A helical minibinder against a Novosphingobium cupin protein

The starting design is a 72-residue minibinder that lays its first two helices against a cupin domain-containing protein from Novosphingobium. All structures and binding effects described here are predicted by computation, and none has been measured.

Target sequence: MAVHVVYARADGHSCLAPVTVRSAPEYGDPPLSTPGWRTLVWDIGPLVDPFHTSKGCGSFQLVLEGALRIRVTGGSLREAIARPGDAFVFVDTQGQGHEASRLEGTPLTALNLRFPPDWDAVRQPFADWPEEAVPFPAPNR

Starting binder sequence: MTLKQGKKLVKLILPALIKAIRIYGADPDALIKNLRKEVKEWKKSMSKKDQKELSKFVEKEIKKFYKELAKQ

Backbone model:
Amino acid sequence: MAVHVVYARADGHSCLAPVTVRSAPEYGDPPLSTPGWRTLVWDIGPLVDPFHTSKGCGSFQLVLEGALRIRVTGGSLREAIARPGDAFVFVDTQGQGHEASRLEGTPLTALNLRFPPDWDAVRQPFADWPEEAVPFPAPNR
Amino acid sequence: MTLKQGKKLVKLILPALIKAIRIYGADPDALIKNLRKEVKEWKKSMSKKDQKELSKFVEKEIKKFYKELAKQ
């Protein structure tokens, strides 16, 4: 399972950071409050969702079918691709945002788990969380 | 949506919900309640025979989900 955090820097650029899920028993402590989840199906319309920020407090998105490419404007890692079993943690709620694409017209199916306004619970599962990431909600938005 | 597509989605979604719970500690009962709601919407486009078959399949898979979740 590959997981990337999509986060905002103070300078307004989104970045990608690969992250590692903590070993049991620490994951889910404190537990994330019960968020809404939905299945996202992207099988029609444009192949590219142009640069946009994460809504609300962001989301955990786990790919079930197809491939999701995320491109950012900051850092050395400018794109990442999630395939079935891989995930993104979207927390770039301000700045330039990210571009999302489904590859080669392939339908994309994903689980999307919306985050509550609890930055510590969202980052807690990952030992190597990027320290420069700007917390949600953004101070001036 | 077809019965075959519905069965496929359930088999993809339930392992993903286990991963979400193990990463974030989300409440399994709340996630399953939401799944039942989505399945109810899928059934609206199905024959009564297919609705019954999907319901039987979904409940069997939910039992497996709780068994798997209980393993740690």

The binder's first helix crosses a largely hydrophobic face of the target's strands. Its K8 forms a salt bridge with target E65, while L12, I13, A16, L17 and K19 together cover target W37, L62, L64 and L111. At the end of the helix, binder I23 and Y24 reach target F60 and nearby loops. A short loop leads into the second helix, where binder L31, N34 and L35 gather around target W37. Each variant is made from the best design so far, the incumbent, and compared with it.

The first variant, A26L, enlarges a binder loop alanine that only grazes target L32. It is predicted to bind better and becomes the incumbent. The leucine rests against target L32, and probably helps by burying nonpolar surface that a methyl group can hardly reach.

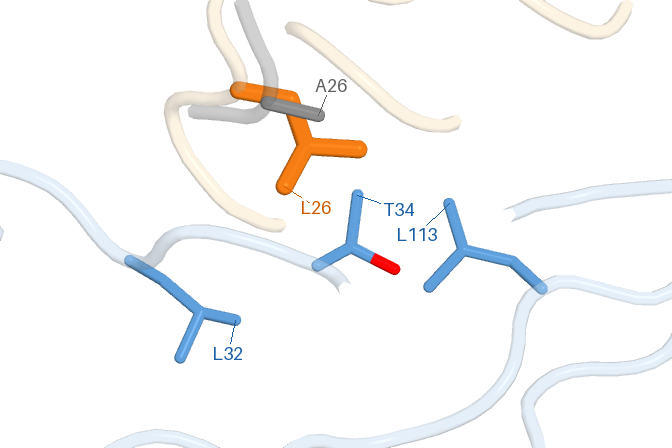
A26L is shown with target L32, T34 and L113, with the old side chain gray, the new one orange and target residues blue. The close-ups each come from a single predicted structure, whose polar contacts are dashed; the text goes by what most predictions agree on, which may be fewer bonds.

A20P/L26D changes a first-helix alanine lying lightly against target F60 and L113, along with the leucine on target L32. The pair is predicted to be severely damaging. The proline meets target L113, but the aspartate scarcely reaches L32, and the binder shifts, losing hydrogen bonds to target V122 and W37. Proline may distort the helix, and a carboxylate is a poor partner for leucine, but their effects cannot be separated.

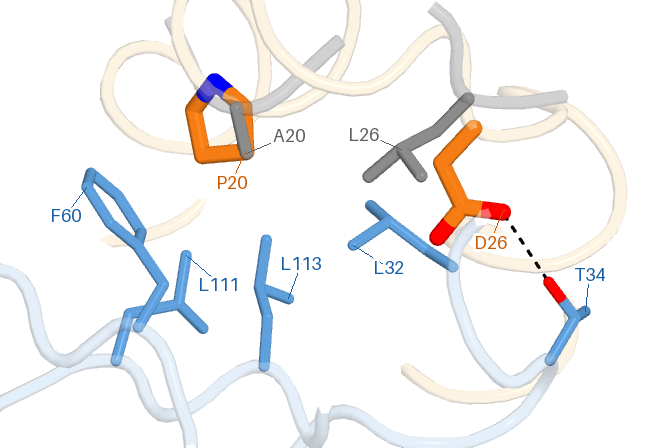
A20P and L26D are shown with target L32, T34, F60, L111 and L113.

In V10T/Y24F, the valine has no lasting target contact, whereas the tyrosine sits among target L32, F60, F115, V122, P125 and F126 and hydrogen-bonds to the V122 backbone. This variant is predicted to bind better, and both changes join L26 in the incumbent. Phenylalanine gives up V122 but keeps the other neighbors, and binder I23 gains target F126. A ring without a hydroxyl may settle more easily into this oily pocket, although a contribution from V10T cannot be excluded.

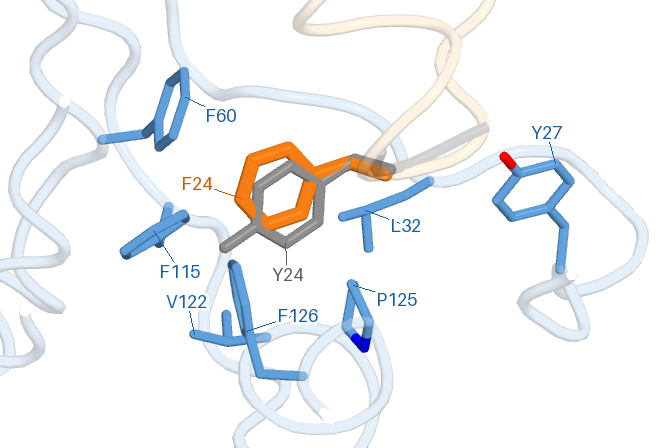
Y24F is shown among target Y27, L32, F60, F115, V122, P125 and F126.

A20I/Q72N replaces the alanine near target F60 and L113 and the binder's last residue, which has no stable partner on the target. Predicted binding is about the same, so the incumbent stays. The isoleucine presses on F60 and L113, and binder F24 also reaches L113, but binder A16 loses target L111. The gains and the loss may cancel.

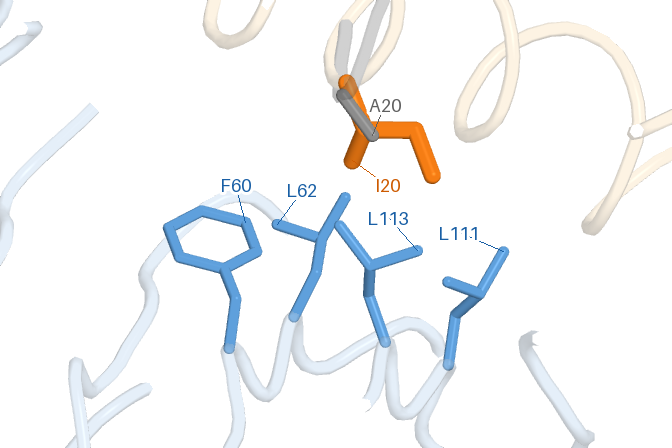
A20I is shown with target F60, L62, L111 and L113.

L26V shortens the loop leucine that rests on target L32. The change is predicted to be tolerated, with no gain, and is not kept. Valine brushes target L32, T34 and L113, while binder L9 picks up target T39. A smaller branched hydrophobe seems sufficient in this loop.

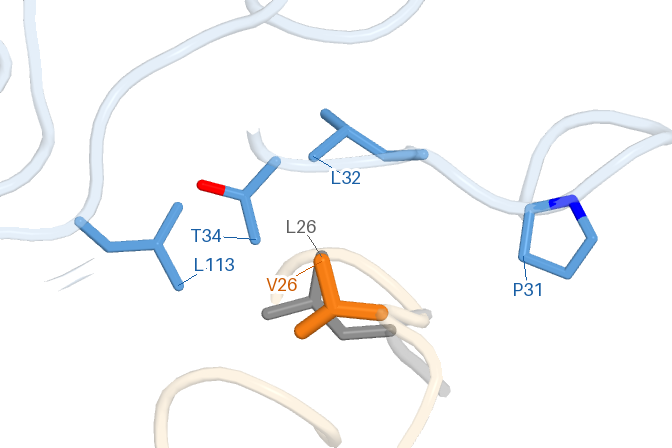
L26V is shown beside target P31, L32, T34 and L113.

L9K/L26M alters the same loop leucine and a first-helix leucine that skims target T39 and T109. The variant is predicted to bind worse. Methionine lies against target L32, T34 and L113, and the lysine only grazes T39 and V41. Elsewhere, binder L12 loses target L64, and binder R22 loses its backbone hydrogen bond to target Y27. The cost could come from the new charge or from methionine's flexibility; wider contact at one position does not ensure a better design.

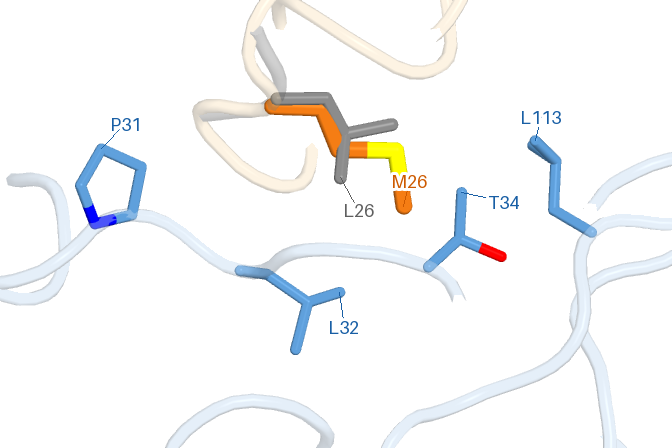
L26M is shown beside target P31, L32, T34 and L113.

L12K/R36Y replaces the leucine lying on target L64 and E65, plus a second-helix arginine without steady target contact. Predicted binding hardly moves, and the incumbent stands. The lysine keeps L64, plausibly through its hydrocarbon stem, but forms no salt bridge with E65, and the tyrosine finds no partner. New contacts from binder L9, I13 and E38 to target T39, L111 and W37, respectively, may offset any loss.

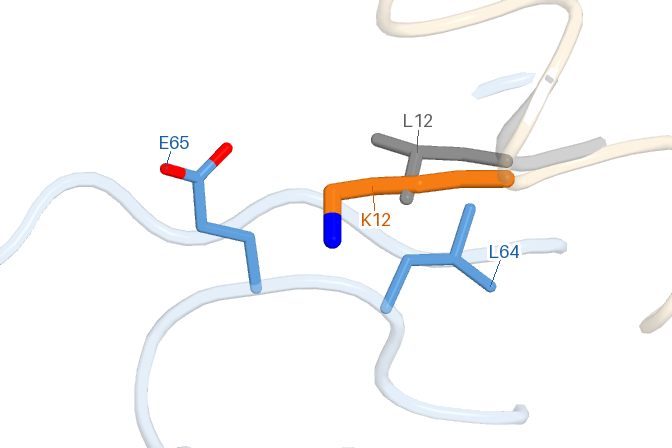
L12K is shown with target L64 and E65.

A16W/A20I enlarges alanines on successive turns of the first helix, one against target L111 and the other near F60 and L113. Together the changes are predicted to be damaging. Tryptophan lies on target L62, L64 and G85 instead of L111, and isoleucine meets F60, L62 and L111. Binder I23 loses target F60, which suggests that the added bulk disturbs how the helix sits.

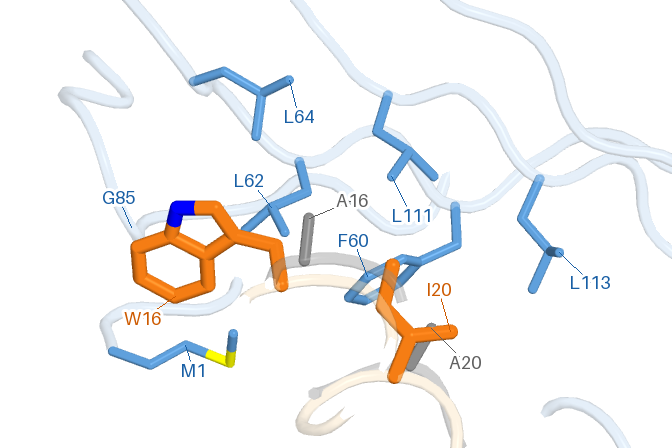
A16W and A20I are shown with target M1, F60, L62, L64, G85, L111 and L113.

L17R puts arginine in place of a first-helix leucine that bridges target W37 and L111. This variant is predicted to bind worse. Arginine keeps L111 but not W37, which also loses its contact with binder I13 and its backbone hydrogen bond with binder L31. A long, charged side chain probably unsettles the nonpolar cluster around the tryptophan.

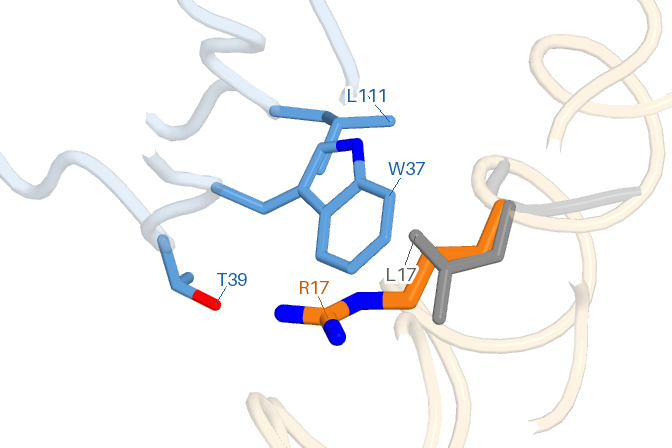
L17R is shown with target W37, T39 and L111.

I13V/G25N trims an isoleucine that touches target W37 and T39, and replaces a loop glycine whose backbone hydrogen-bonds to that of target L32. The pair is predicted to be neutral and is not carried forward. Valine retains W37 while giving up T39, and asparagine preserves the hydrogen bond. Because that bond uses main-chain atoms, it can plausibly survive a new side chain as long as the loop keeps its shape.

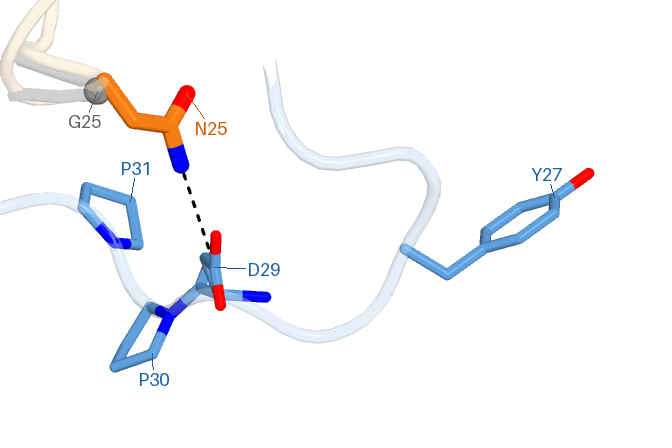
G25N is shown near target Y27, D29, P30 and P31.

A20I next appears alone, at the alanine that lightly touches target F60 and L113. It leaves predicted binding essentially unchanged, and the incumbent remains. Isoleucine rests on F60 and binder F24 gains target L113, while binder A16 again loses target L111. The larger residue appears to redistribute the packing without improving it.

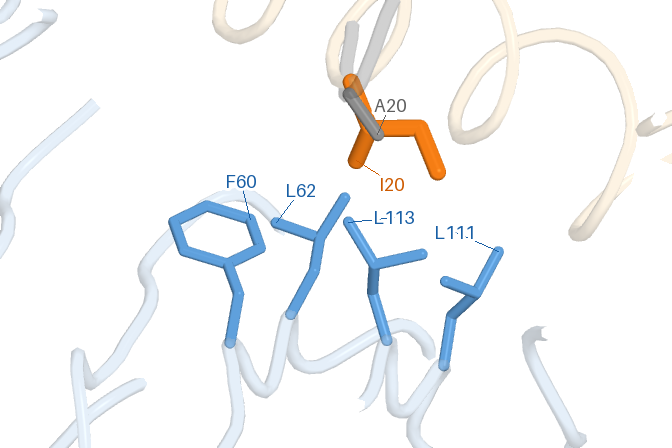
A20I is shown beside target F60, L62, L111 and L113.

A16G removes the methyl group that sits on target L111. The loss is predicted to be tolerated, though it brings no advantage and is not adopted. Glycine makes only faint contact with target L62, L64 and L111, so the methyl's packing seems to contribute little.

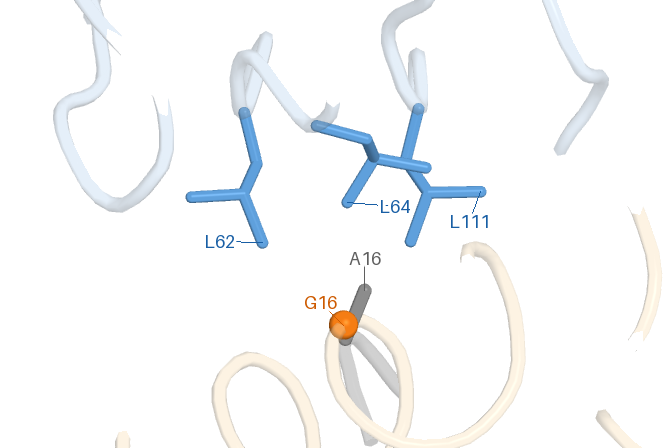
A16G is shown with target L62, L64 and L111.

A20I/K63V combines the change near target F60 and L113 with replacement of a third-helix lysine that has no regular target contact. The variant is predicted to bind about as well as the incumbent, which is retained. Isoleucine contacts F60 and L113, binder A16 once more parts from target L111, and the valine stays out of the interface. The same trade in packing seems to be at work.

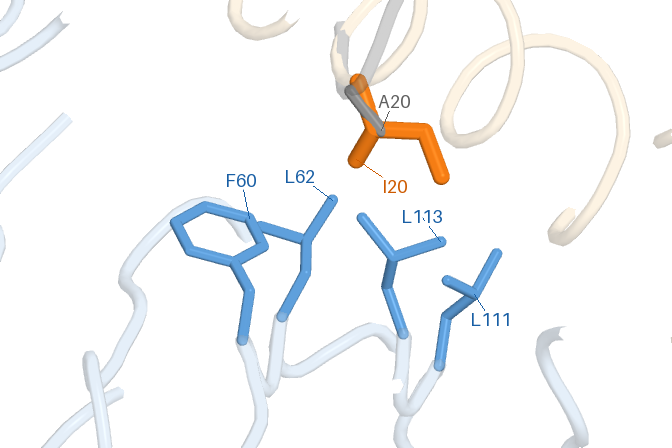
A20I is shown among target F60, L62, L111 and L113.

L12F substitutes an aromatic ring for the leucine on target L64 and E65. The change is predicted to be damaging. Phenylalanine touches the same target residues, so the contacts do not explain the result. One possibility is that a rigid ring fits less comfortably here than the aliphatic chains of leucine and lysine.

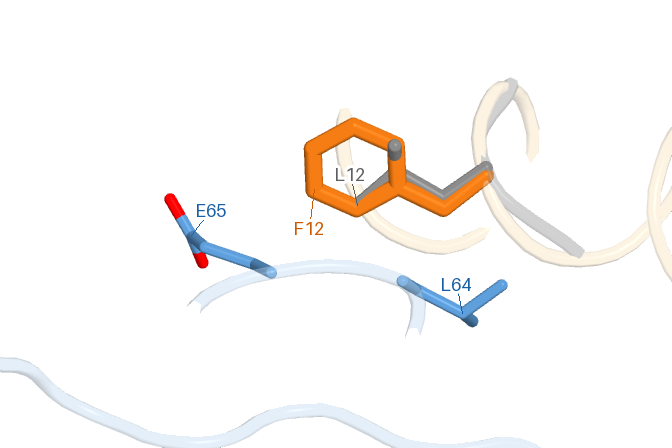
L12F is shown with target L64 and E65.

F24Y/L26A changes the phenylalanine among target L32, F60, F115, P125 and F126 and the leucine on L32, restoring the starting sequence except for binder T10. It is predicted to bind worse. Tyrosine recovers its hydrogen bond to target V122, but binder I23 loses target F126, and alanine only skims target L32 and T34. The hydrogen bond apparently does not repay the lost packing, and T10 alone does not sustain the incumbent's advantage.

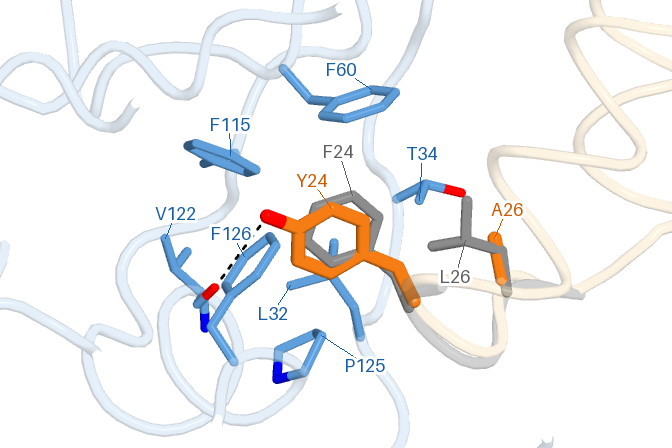
F24Y and L26A are shown with target L32, T34, F60, F115, V122, P125 and F126.

A16W, now by itself, replaces the alanine on target L111. This variant is predicted to bind far worse. The indole spreads over target M1, L62, L64 and G85, and binder I23 again loses target F60. Since alanine and glycine both serve here, the likely fault is too much bulk where the helix passes close to the strands. That may also explain the milder setback of A16W/A20I.

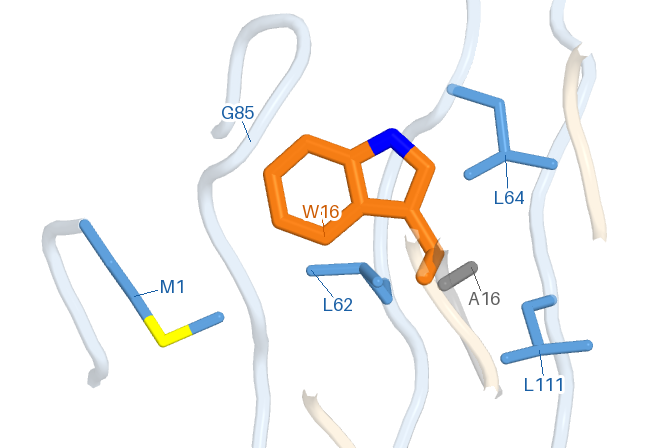
A16W is shown with target M1, L62, L64, G85 and L111.

I21F changes a first-helix isoleucine that just brushes target Y27. Predicted binding stays about level, and the change is not kept. The ring touches Y27 no more firmly, while target W37 gains packing from binder E38 and loses it from binder L31. Position 21 seems too peripheral for the larger side chain to matter.

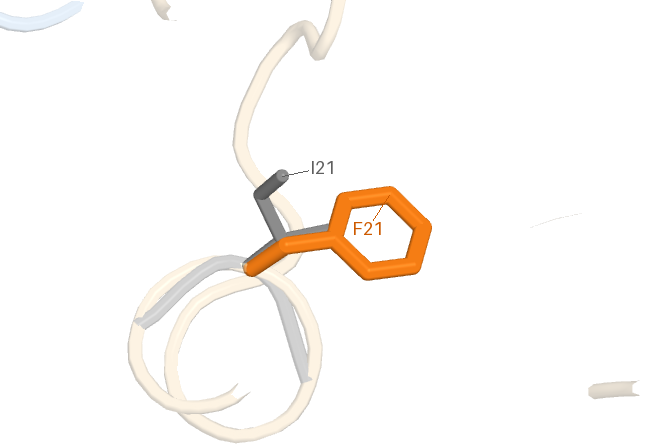
I21F is shown with no target residue close enough to be drawn.

The best design overall is the incumbent carrying V10T/Y24F/A26L. It is predicted to bind better than the starting design, and its interface is modelled with confidence.

Final binder sequence: MTLKQGKKLTKLILPALIKAIRIFGLDPDALIKNLRKEVKEWKKSMSKKDQKELSKFVEKEIKKFYKELAKQ

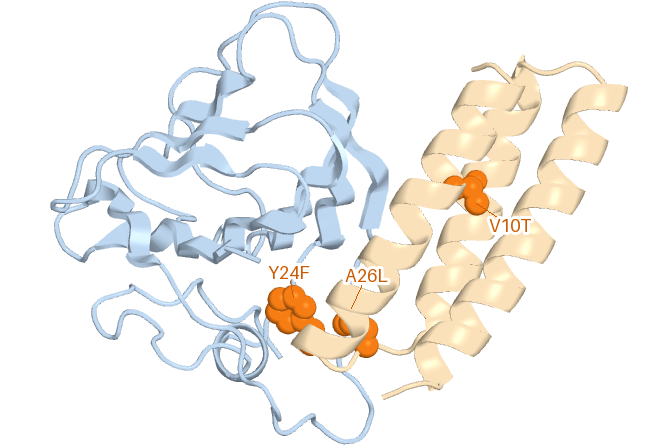
The final complex is shown with the target pale blue, the binder pale orange and the side chains that differ from the start as orange spheres.

The predictions favor a binder that lays a closely fitting, mostly nonpolar helix across this target's strands. At the helix end, binder I23 and an aromatic residue at 24 occupy the patch around target F60, F115, P125 and F126. Phenylalanine appears preferable to tyrosine there, although that exchange is never made alone. In the adjoining loop, the backbone of binder position 25 hydrogen-bonds to target L32, and position 26 does best with a branched hydrophobe, leucine or valine. Target W37 is the other focus, held by binder L17, L31, N34, L35 and an isoleucine or valine at 13. The second-helix contacts and the salt bridge from binder K8 to target E65 persist in the final model, but no variant tests them directly.

The predictions also favor a small residue at binder position 16 and a nonaromatic chain at 12, while extra bulk from isoleucine at 20 or phenylalanine at 21 brings no benefit. They argue against tryptophan at 16, arginine at 17 and phenylalanine at 12. Proline at 20 with aspartate at 26, and lysine at 9 with methionine at 26, are disfavored as pairs. Added contact is expected to help most when it leaves the existing packing around target W37 and F60 in place.